Scientist: The target is a PqqD family peptide modification chaperone from Desulfovibrionaceae: MGLFKRKPKPVMNREQALNMVVVRNETVRPETGAGGLVRLHYEVASRPWFGRLAERVGMWDGSPVQRTLELDELGSFVWNTIDDKQTVRALSERFVQRYRVQTREAEVAVTEFLRQLGRRGLIALL

The starting binder is an antibody Fv, numbered sequentially along each chain: VH: DVQLQESGPSLVKPSQTLSLTCSVTGDLDKVIEVSWIRKFPGNRLEYMGYVDLAGDTGYNPSLKSRISITRDTSKNQYYLDLNSVTTEDTATYYCANEYLNYWGQGTLVTVSA VL: DIVLTQSPATLSVTPGNSVSLSCRASQSVDYLLHWYQQKSHESPRLLIKAMLLRHSGIPSRFSGSGSGTDFTLSINSVETEDFGMYFCQQDGYWPWTFGGGTKLEIK

Backbone model:
Amino acid sequence: MGLFKRKPKPVMNREQALNMVVVRNETVRPETGAGGLVRLHYEVASRPWFGRLAERVGMWDGSPVQRTLELDELGSFVWNTIDDKQTVRALSERFVQRYRVQTREAEVAVTEFLRQLGRRGLIALL
Amino acid sequence: DVQLQESGPSLVKPSQTLSLTCSVTGDLDKVIEVSWIRKFPGNRLEYMGYVDLAGDTGYNPSLKSRISITRDTSKNQYYLDLNSVTTEDTATYYCANEYLNYWGQGTLVTVSA
Amino acid sequence: DIVLTQSPATLSVTPGNSVSLSCRASQSVDYLLHWYQQKSHESPRLLIKAMLLRHSGIPSRFSGSGSGTDFTLSINSVETEDFGMYFCQQDGYWPWTFGGGTKLEIK
């Protein structure tokens, strides 16, 4: 769970990120939706209600918040290509092979997509 | 689709606390974090901070001792409190989602004696 | 804090011509530079995410390019609805920051 926490911290430099392995969060439930696109069902831990009282206790015991992320065609391809062993660079190369875009475009698109998944705790970079 | 809407007072006196609410309706899957951004007279934008669904926050260091961002997930409302305001806090205040592609319409807050 | 310097401050253009807007970061933000449009009395509208990724629904005449510290927003064949303010924004290093803006106006 800590491995998949969202973080507002600076991202690694590009070279470091490209050499890291992409690992899926096992608790995510993928589903093929309308048109063959992937939908990712996941949970976010939620603290008890605080309102304007501020976060007095800093702990939570509430039910998880359920969320669904719908992926477009490109995101669905990347998600389905993750095997928990490939690097970001390797995924980007697979993206180039499939879509025939320039390597730099693929690296940016894949890295940004993975960053958005990481913000949701759906993947981690190791 | 999702809608974000800011609400709160349009006039606040110096030294008081500016308190705003962001109400989120529609497709809640489009919002996993709410950001507060303000636009000063003269078109300068400042990212103020965020709160996510887990309750974790991040605040711009320039505002750290004065800012508090909280939320109520049962109401899908997110709150900004800015303490000890001065006339330099006069701005249009926006809430937005984490990707910064869904924004509220903005609310002008004037700080004046 | 990362300072984003946009130039020119004002850009006058005849509709139909093409323009380029510059954003320079005080240190590398890698690809994490985003472009927004804001028209009078409207909220900012995301145009380009992550240096070069055109956001859904944005016309193809908008494109982004750049590297590390130097970024460009290009508008091919400017249309009358394109006039307004343009801001760059980075989220590579906390706190997130915006550029000072470029006003695109009719010549």

Where do they meet?

Colleague: On an arginine-rich surface. The light chain covers the target's helical stretch around V108 and E112, while the heavy chain reaches target R6, R67, R119 and R120. All structures and binding effects here are computed, not observed.

Scientist: With heavy-chain L28T and light-chain D30E and Y31L, would the complex be more or less stable?

Colleague: Far less stable, by prediction. Originally, heavy-chain L28 makes a backbone hydrogen bond to target R67, light-chain D30 grazes target R14, and light-chain Y31 rests on target V108 and T111. The candidate has no reliable pose, so the cause is unclear.

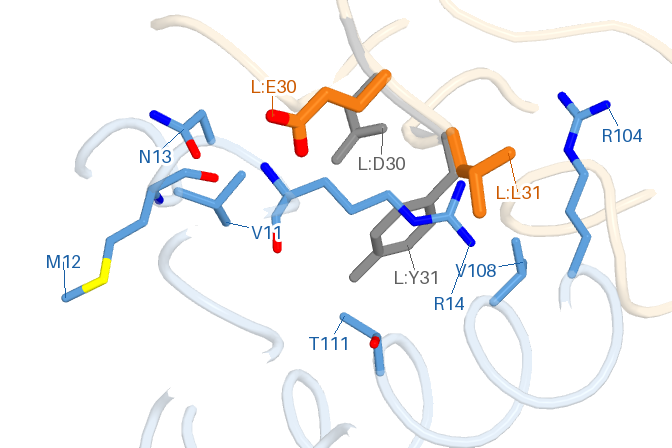
Light-chain Y31L and D30E overlaid on the starting pose near target R14, V108 and T111, with old side chains gray, new ones orange and target residues blue. The close-ups each come from a single predicted structure, whose polar contacts are dashed; some don't hold up in repeat predictions, and the text doesn't count them.

Scientist: True or false: a candidate with light-chain L32I, L52V and Y93S binds about as well as the running best?

Colleague: False; predicted binding is far worse. Of these, only L52 had substantial contacts, with target E105 and V108. Shorter valine might not reach them, but no dependable pose emerges to check.

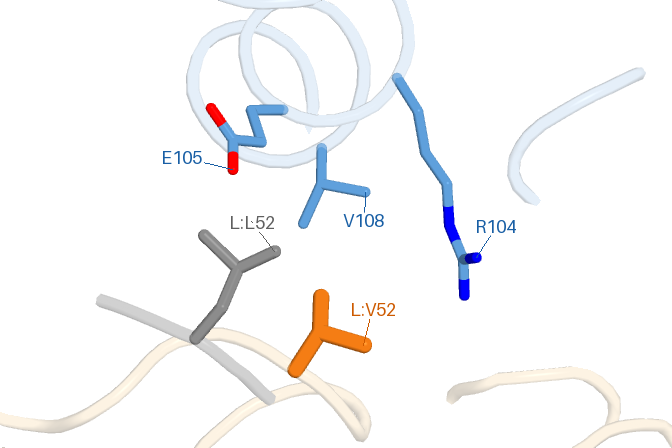
Light-chain L52V beside target R104, E105 and V108.

Scientist: Do heavy-chain I32E, E33W and Y99E favour or disfavour binding?

Colleague: They favour it in the model, giving a new running best. In CDR-H1, E32 keeps isoleucine's packing on target R6 and R120, adds salt bridges to both and hydrogen-bonds to target Y42. W33 trades a bridge to target R119 for packing against it and P8. In CDR-H3, E99 still touches target Q116 and now bridges to R119, despite target E112 nearby. Acids plausibly suit these arginines, though the substitutions share the credit.

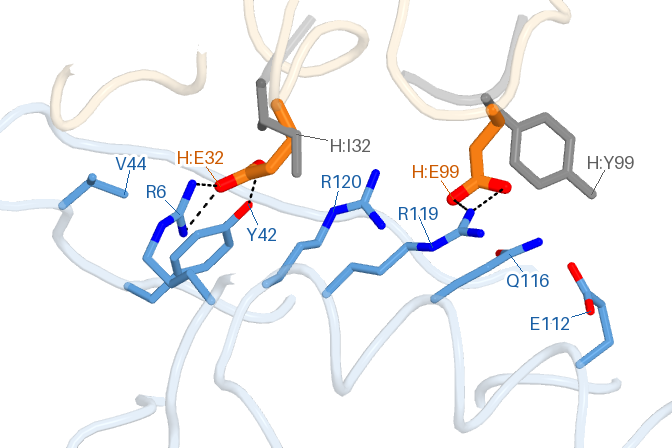
Heavy-chain I32E and Y99E among target R6, Y42, R119 and R120.

Scientist: How stable is the complex with heavy-chain D29S and E98W plus light-chain Y31I?

Colleague: Much less stable, as modelled, with no trustworthy pose. Heavy-chain D29 hydrogen-bonded to target T68's backbone, heavy-chain E98 paired with target R120, and light-chain Y31 lay against target R14 and V108. Removing two acids may hurt on so basic a surface.

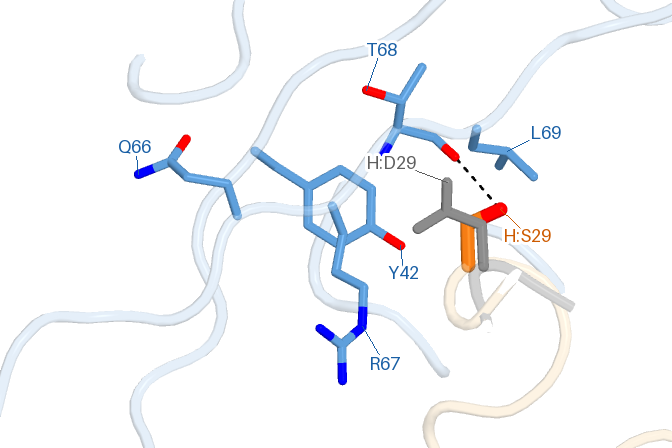
Heavy-chain D29S near target R67 and T68.

Scientist: Suppose I claim that heavy-chain D29R and D56G with light-chain D91S leave binding unchanged.

Colleague: False; computed binding is far weaker, and the pose is uncertain. Heavy-chain D56 bridged to target R47, and light-chain D91 to target R115 and R119. Both charges vanish while an arginine arrives near target R67, probably spoiling the charge match.

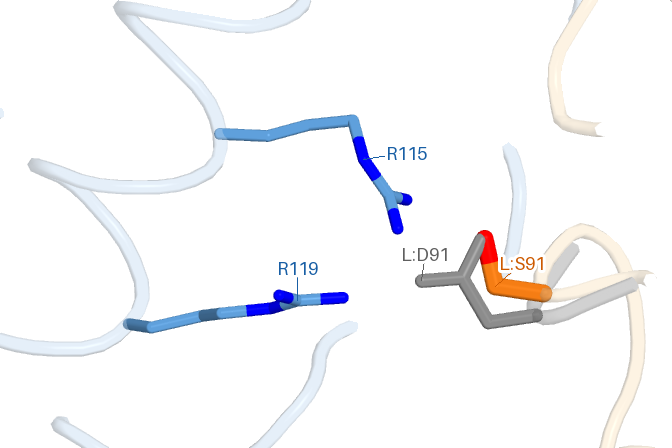
Light-chain D91S overlaid on the running best's pose, with target R115 and R119.

Scientist: What do heavy-chain D29N and W33E with light-chain G92F do for binding?

Colleague: They are predicted to favour it, and all carry forward. Heavy-chain N29 keeps the hydrogen bond to target T68, so that bond needs no charge. Heavy-chain E33 loses tryptophan's packing and finds no steady partner. In CDR-L3, F92 packs on target V11 and N13, where glycine only brushed V11. That added surface may outweigh the loss.

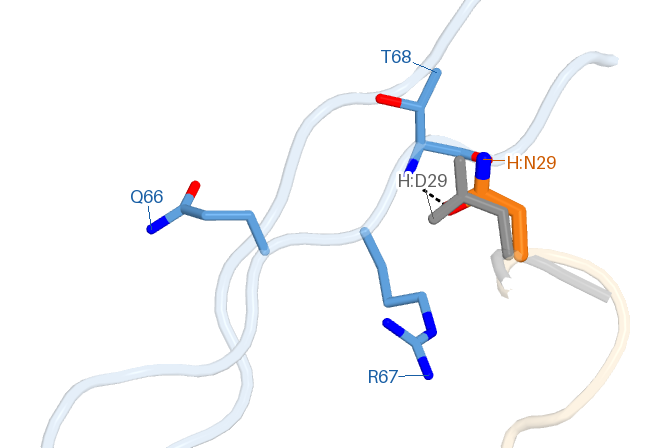
Heavy-chain D29N beside target Q66, R67 and T68.

Scientist: Would heavy-chain A54S and E99G with light-chain L53I make the complex more or less stable?

Colleague: Less stable, the prediction says. Heavy-chain G99 loses glutamate's hydrogen bond and packing with target Q116. Light-chain I53 keeps target A109 and E112 but misses V108. Either loss could matter, while heavy-chain S54, like alanine, only skims the target.

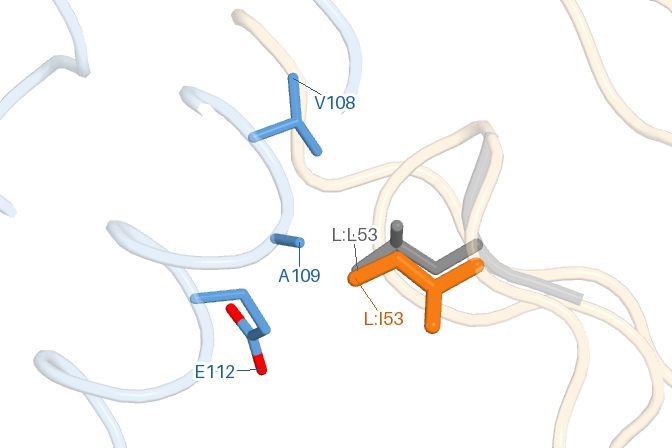
Light-chain L53I with target V108, A109 and E112.

Scientist: Heavy-chain E33W, G58D and N101D bind about equally with the running best: true or false?

Colleague: False; this candidate is expected to bind better and becomes the running best. None of the old residues had a steady contact. W33 regains target P8 and R119, and D58 in CDR-H2 forms a salt bridge with target K9. D101 has no lasting partner, although its charge may help from a distance.

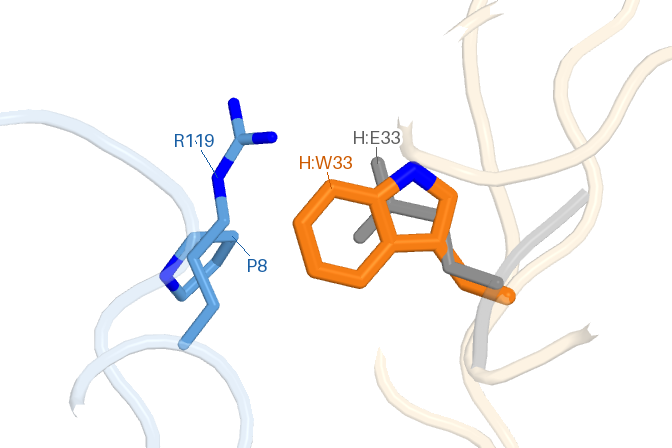
Heavy-chain E33W with target P8 and R119.

Scientist: Comment on heavy-chain Y50M and G55K with light-chain D30W.

Colleague: They strongly disfavour modelled binding. Heavy-chain M50 loses tyrosine's packing on target P8 and K9. Heavy-chain K55 loses glycine's backbone hydrogen bond to target R47, and neighbouring contacts go too. Light-chain W30 swaps a hydrogen bond to target R14's backbone for packing on R14, A17 and T111, apparently too little compensation.

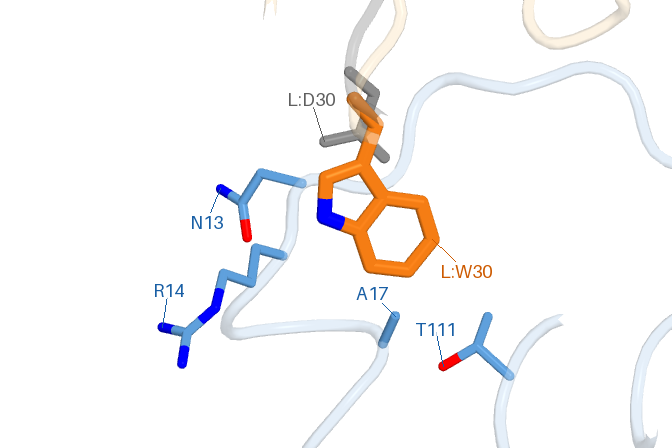
Light-chain D30W near target N13, R14, A17 and T111.

Scientist: Is the complex more or less stable with heavy-chain D56T and light-chain Y31Q and L32A?

Colleague: About equally stable in the prediction, so the running best stays. Heavy-chain T56 drops the bridge to target R47, and light-chain A32 gives up most packing on target P10 and R115. Light-chain Q31 replaces tyrosine's hydrogen bond to target E112 with bonds to R14, T111 and the V108 backbone, perhaps offsetting those losses.

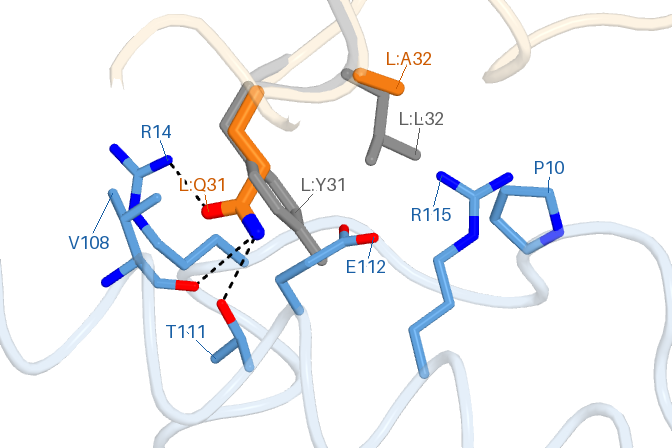
Light-chain Y31Q and L32A among target P10, R14, V108, T111 and R115.

Scientist: Is it true that heavy-chain D56E and E98W with light-chain L32I match the running best?

Colleague: No; predicted binding is much poorer. Heavy-chain W98 leans on target R119 but forfeits the salt bridge to R120. Heavy-chain E56 keeps its charge yet hardly reaches target R47, and light-chain I32 loses target P10. Since a candidate lacking those last two contacts held level, I suspect E98W most.

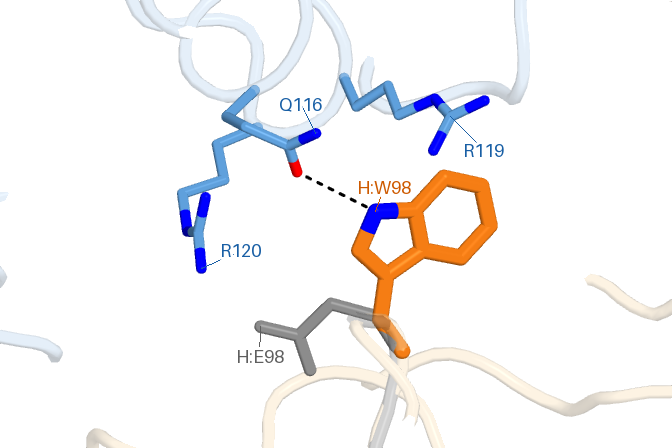
Heavy-chain E98W beside target Q116, R119 and R120.

Scientist: Do heavy-chain N29D and E99R with light-chain D30G help or hinder binding?

Colleague: They hinder it greatly in the computation, leaving no credible pose. Heavy-chain D29 was tolerated earlier. Heavy-chain R99, however, puts a positive charge where glutamate paired with target R119, which could repel. Light-chain G30 also removes a side chain that contacted target N13.

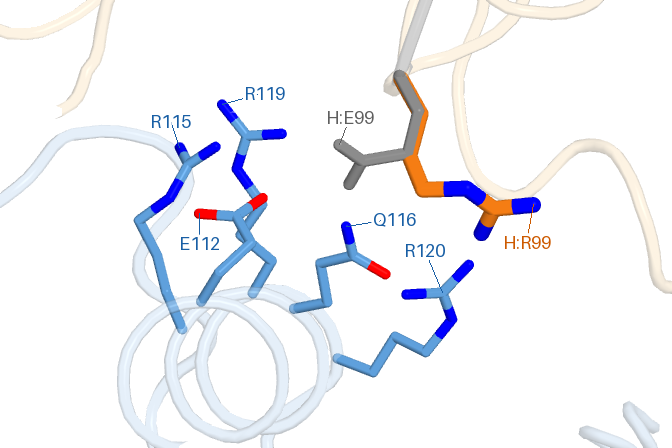
Heavy-chain E99R overlaid on the running best's pose, near target E112, Q116 and R119.

Scientist: What happens to stability with heavy-chain G55Y and D56E plus light-chain W96F?

Colleague: It is predicted to fall. Heavy-chain Y55 finds target W60, but heavy-chain positions 54, 55 and 56 all lose their bonds to target R47. Glycine may permit a loop shape that larger residues disturb. Light-chain F96 loses only glancing contacts.

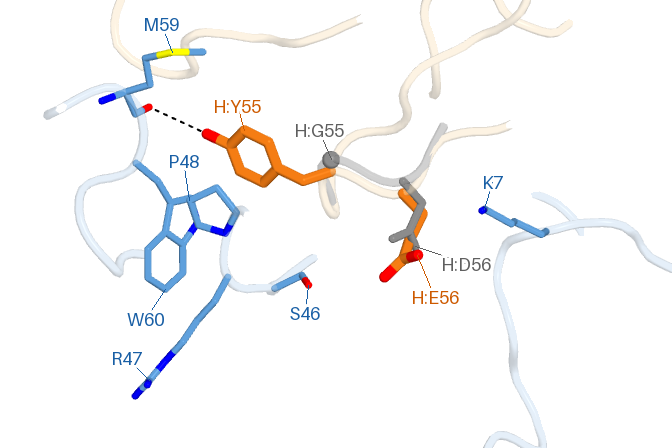
Heavy-chain G55Y and D56E near target R47 and W60.

Scientist: True or false: heavy-chain D52Y and L53Y with light-chain D91Y leave binding about the same?

Colleague: False; modelled binding is far worse, without a convincing pose. Heavy-chain D52 bridged to target R6, heavy-chain L53 packed against target V44 and R67, and light-chain D91 paired with target R115 and R119. Tyrosines cannot supply those charges and may crowd the interface.

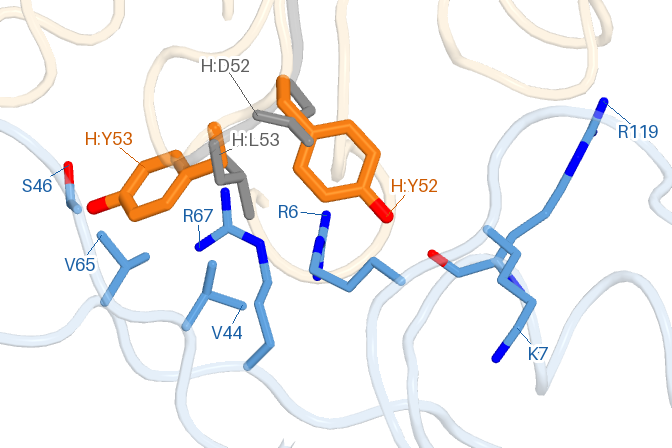
Heavy-chain D52Y and L53Y overlaid on the running best's pose, near target R6, V44 and R67.

Scientist: Which design comes out best overall?

Colleague: The one carrying heavy-chain D29N, I32E, E33W, G58D, Y99E and N101D with light-chain G92F. It is predicted to bind far better than the start, with a confidently modelled interface: VH: DVQLQESGPSLVKPSQTLSLTCSVTGDLNKVEWVSWIRKFPGNRLEYMGYVDLAGDTDYNPSLKSRISITRDTSKNQYYLDLNSVTTEDTATYYCANEELDYWGQGTLVTVSA VL: DIVLTQSPATLSVTPGNSVSLSCRASQSVDYLLHWYQQKSHESPRLLIKAMLLRHSGIPSRFSGSGSGTDFTLSINSVETEDFGMYFCQQDFYWPWTFGGGTKLEIK

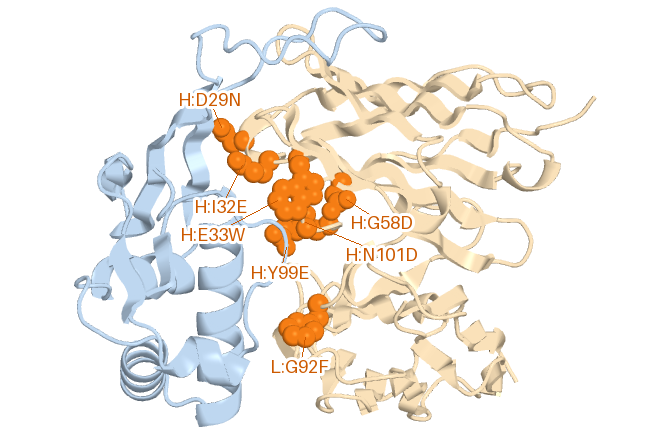
The final complex, with the target pale blue, the binder pale orange and side chains differing from the start as orange spheres.

Scientist: So what does this target want from a binder?

Colleague: The predictions favour acids facing its basic residues: heavy-chain E32, D52, D58, E98 and E99 and light-chain D91, meeting target R6, K9, R115, R119 and R120. They favour aromatics along the target's N-terminal loop, at heavy-chain 33 and 50 and light-chain 92, and leucines at light-chain 52 and 53 against the helix around target V108. Heavy-chain 29 and light-chain 31 suit hydrogen-bonding side chains, and heavy-chain 55 seems best left as glycine.

Because substitutions came in groups, each preference is an inference. The pattern argues against adding positive charges near the target's arginines, replacing the acids at heavy-chain 98 or light-chain 91, and crowding CDR-H2 beside target R47.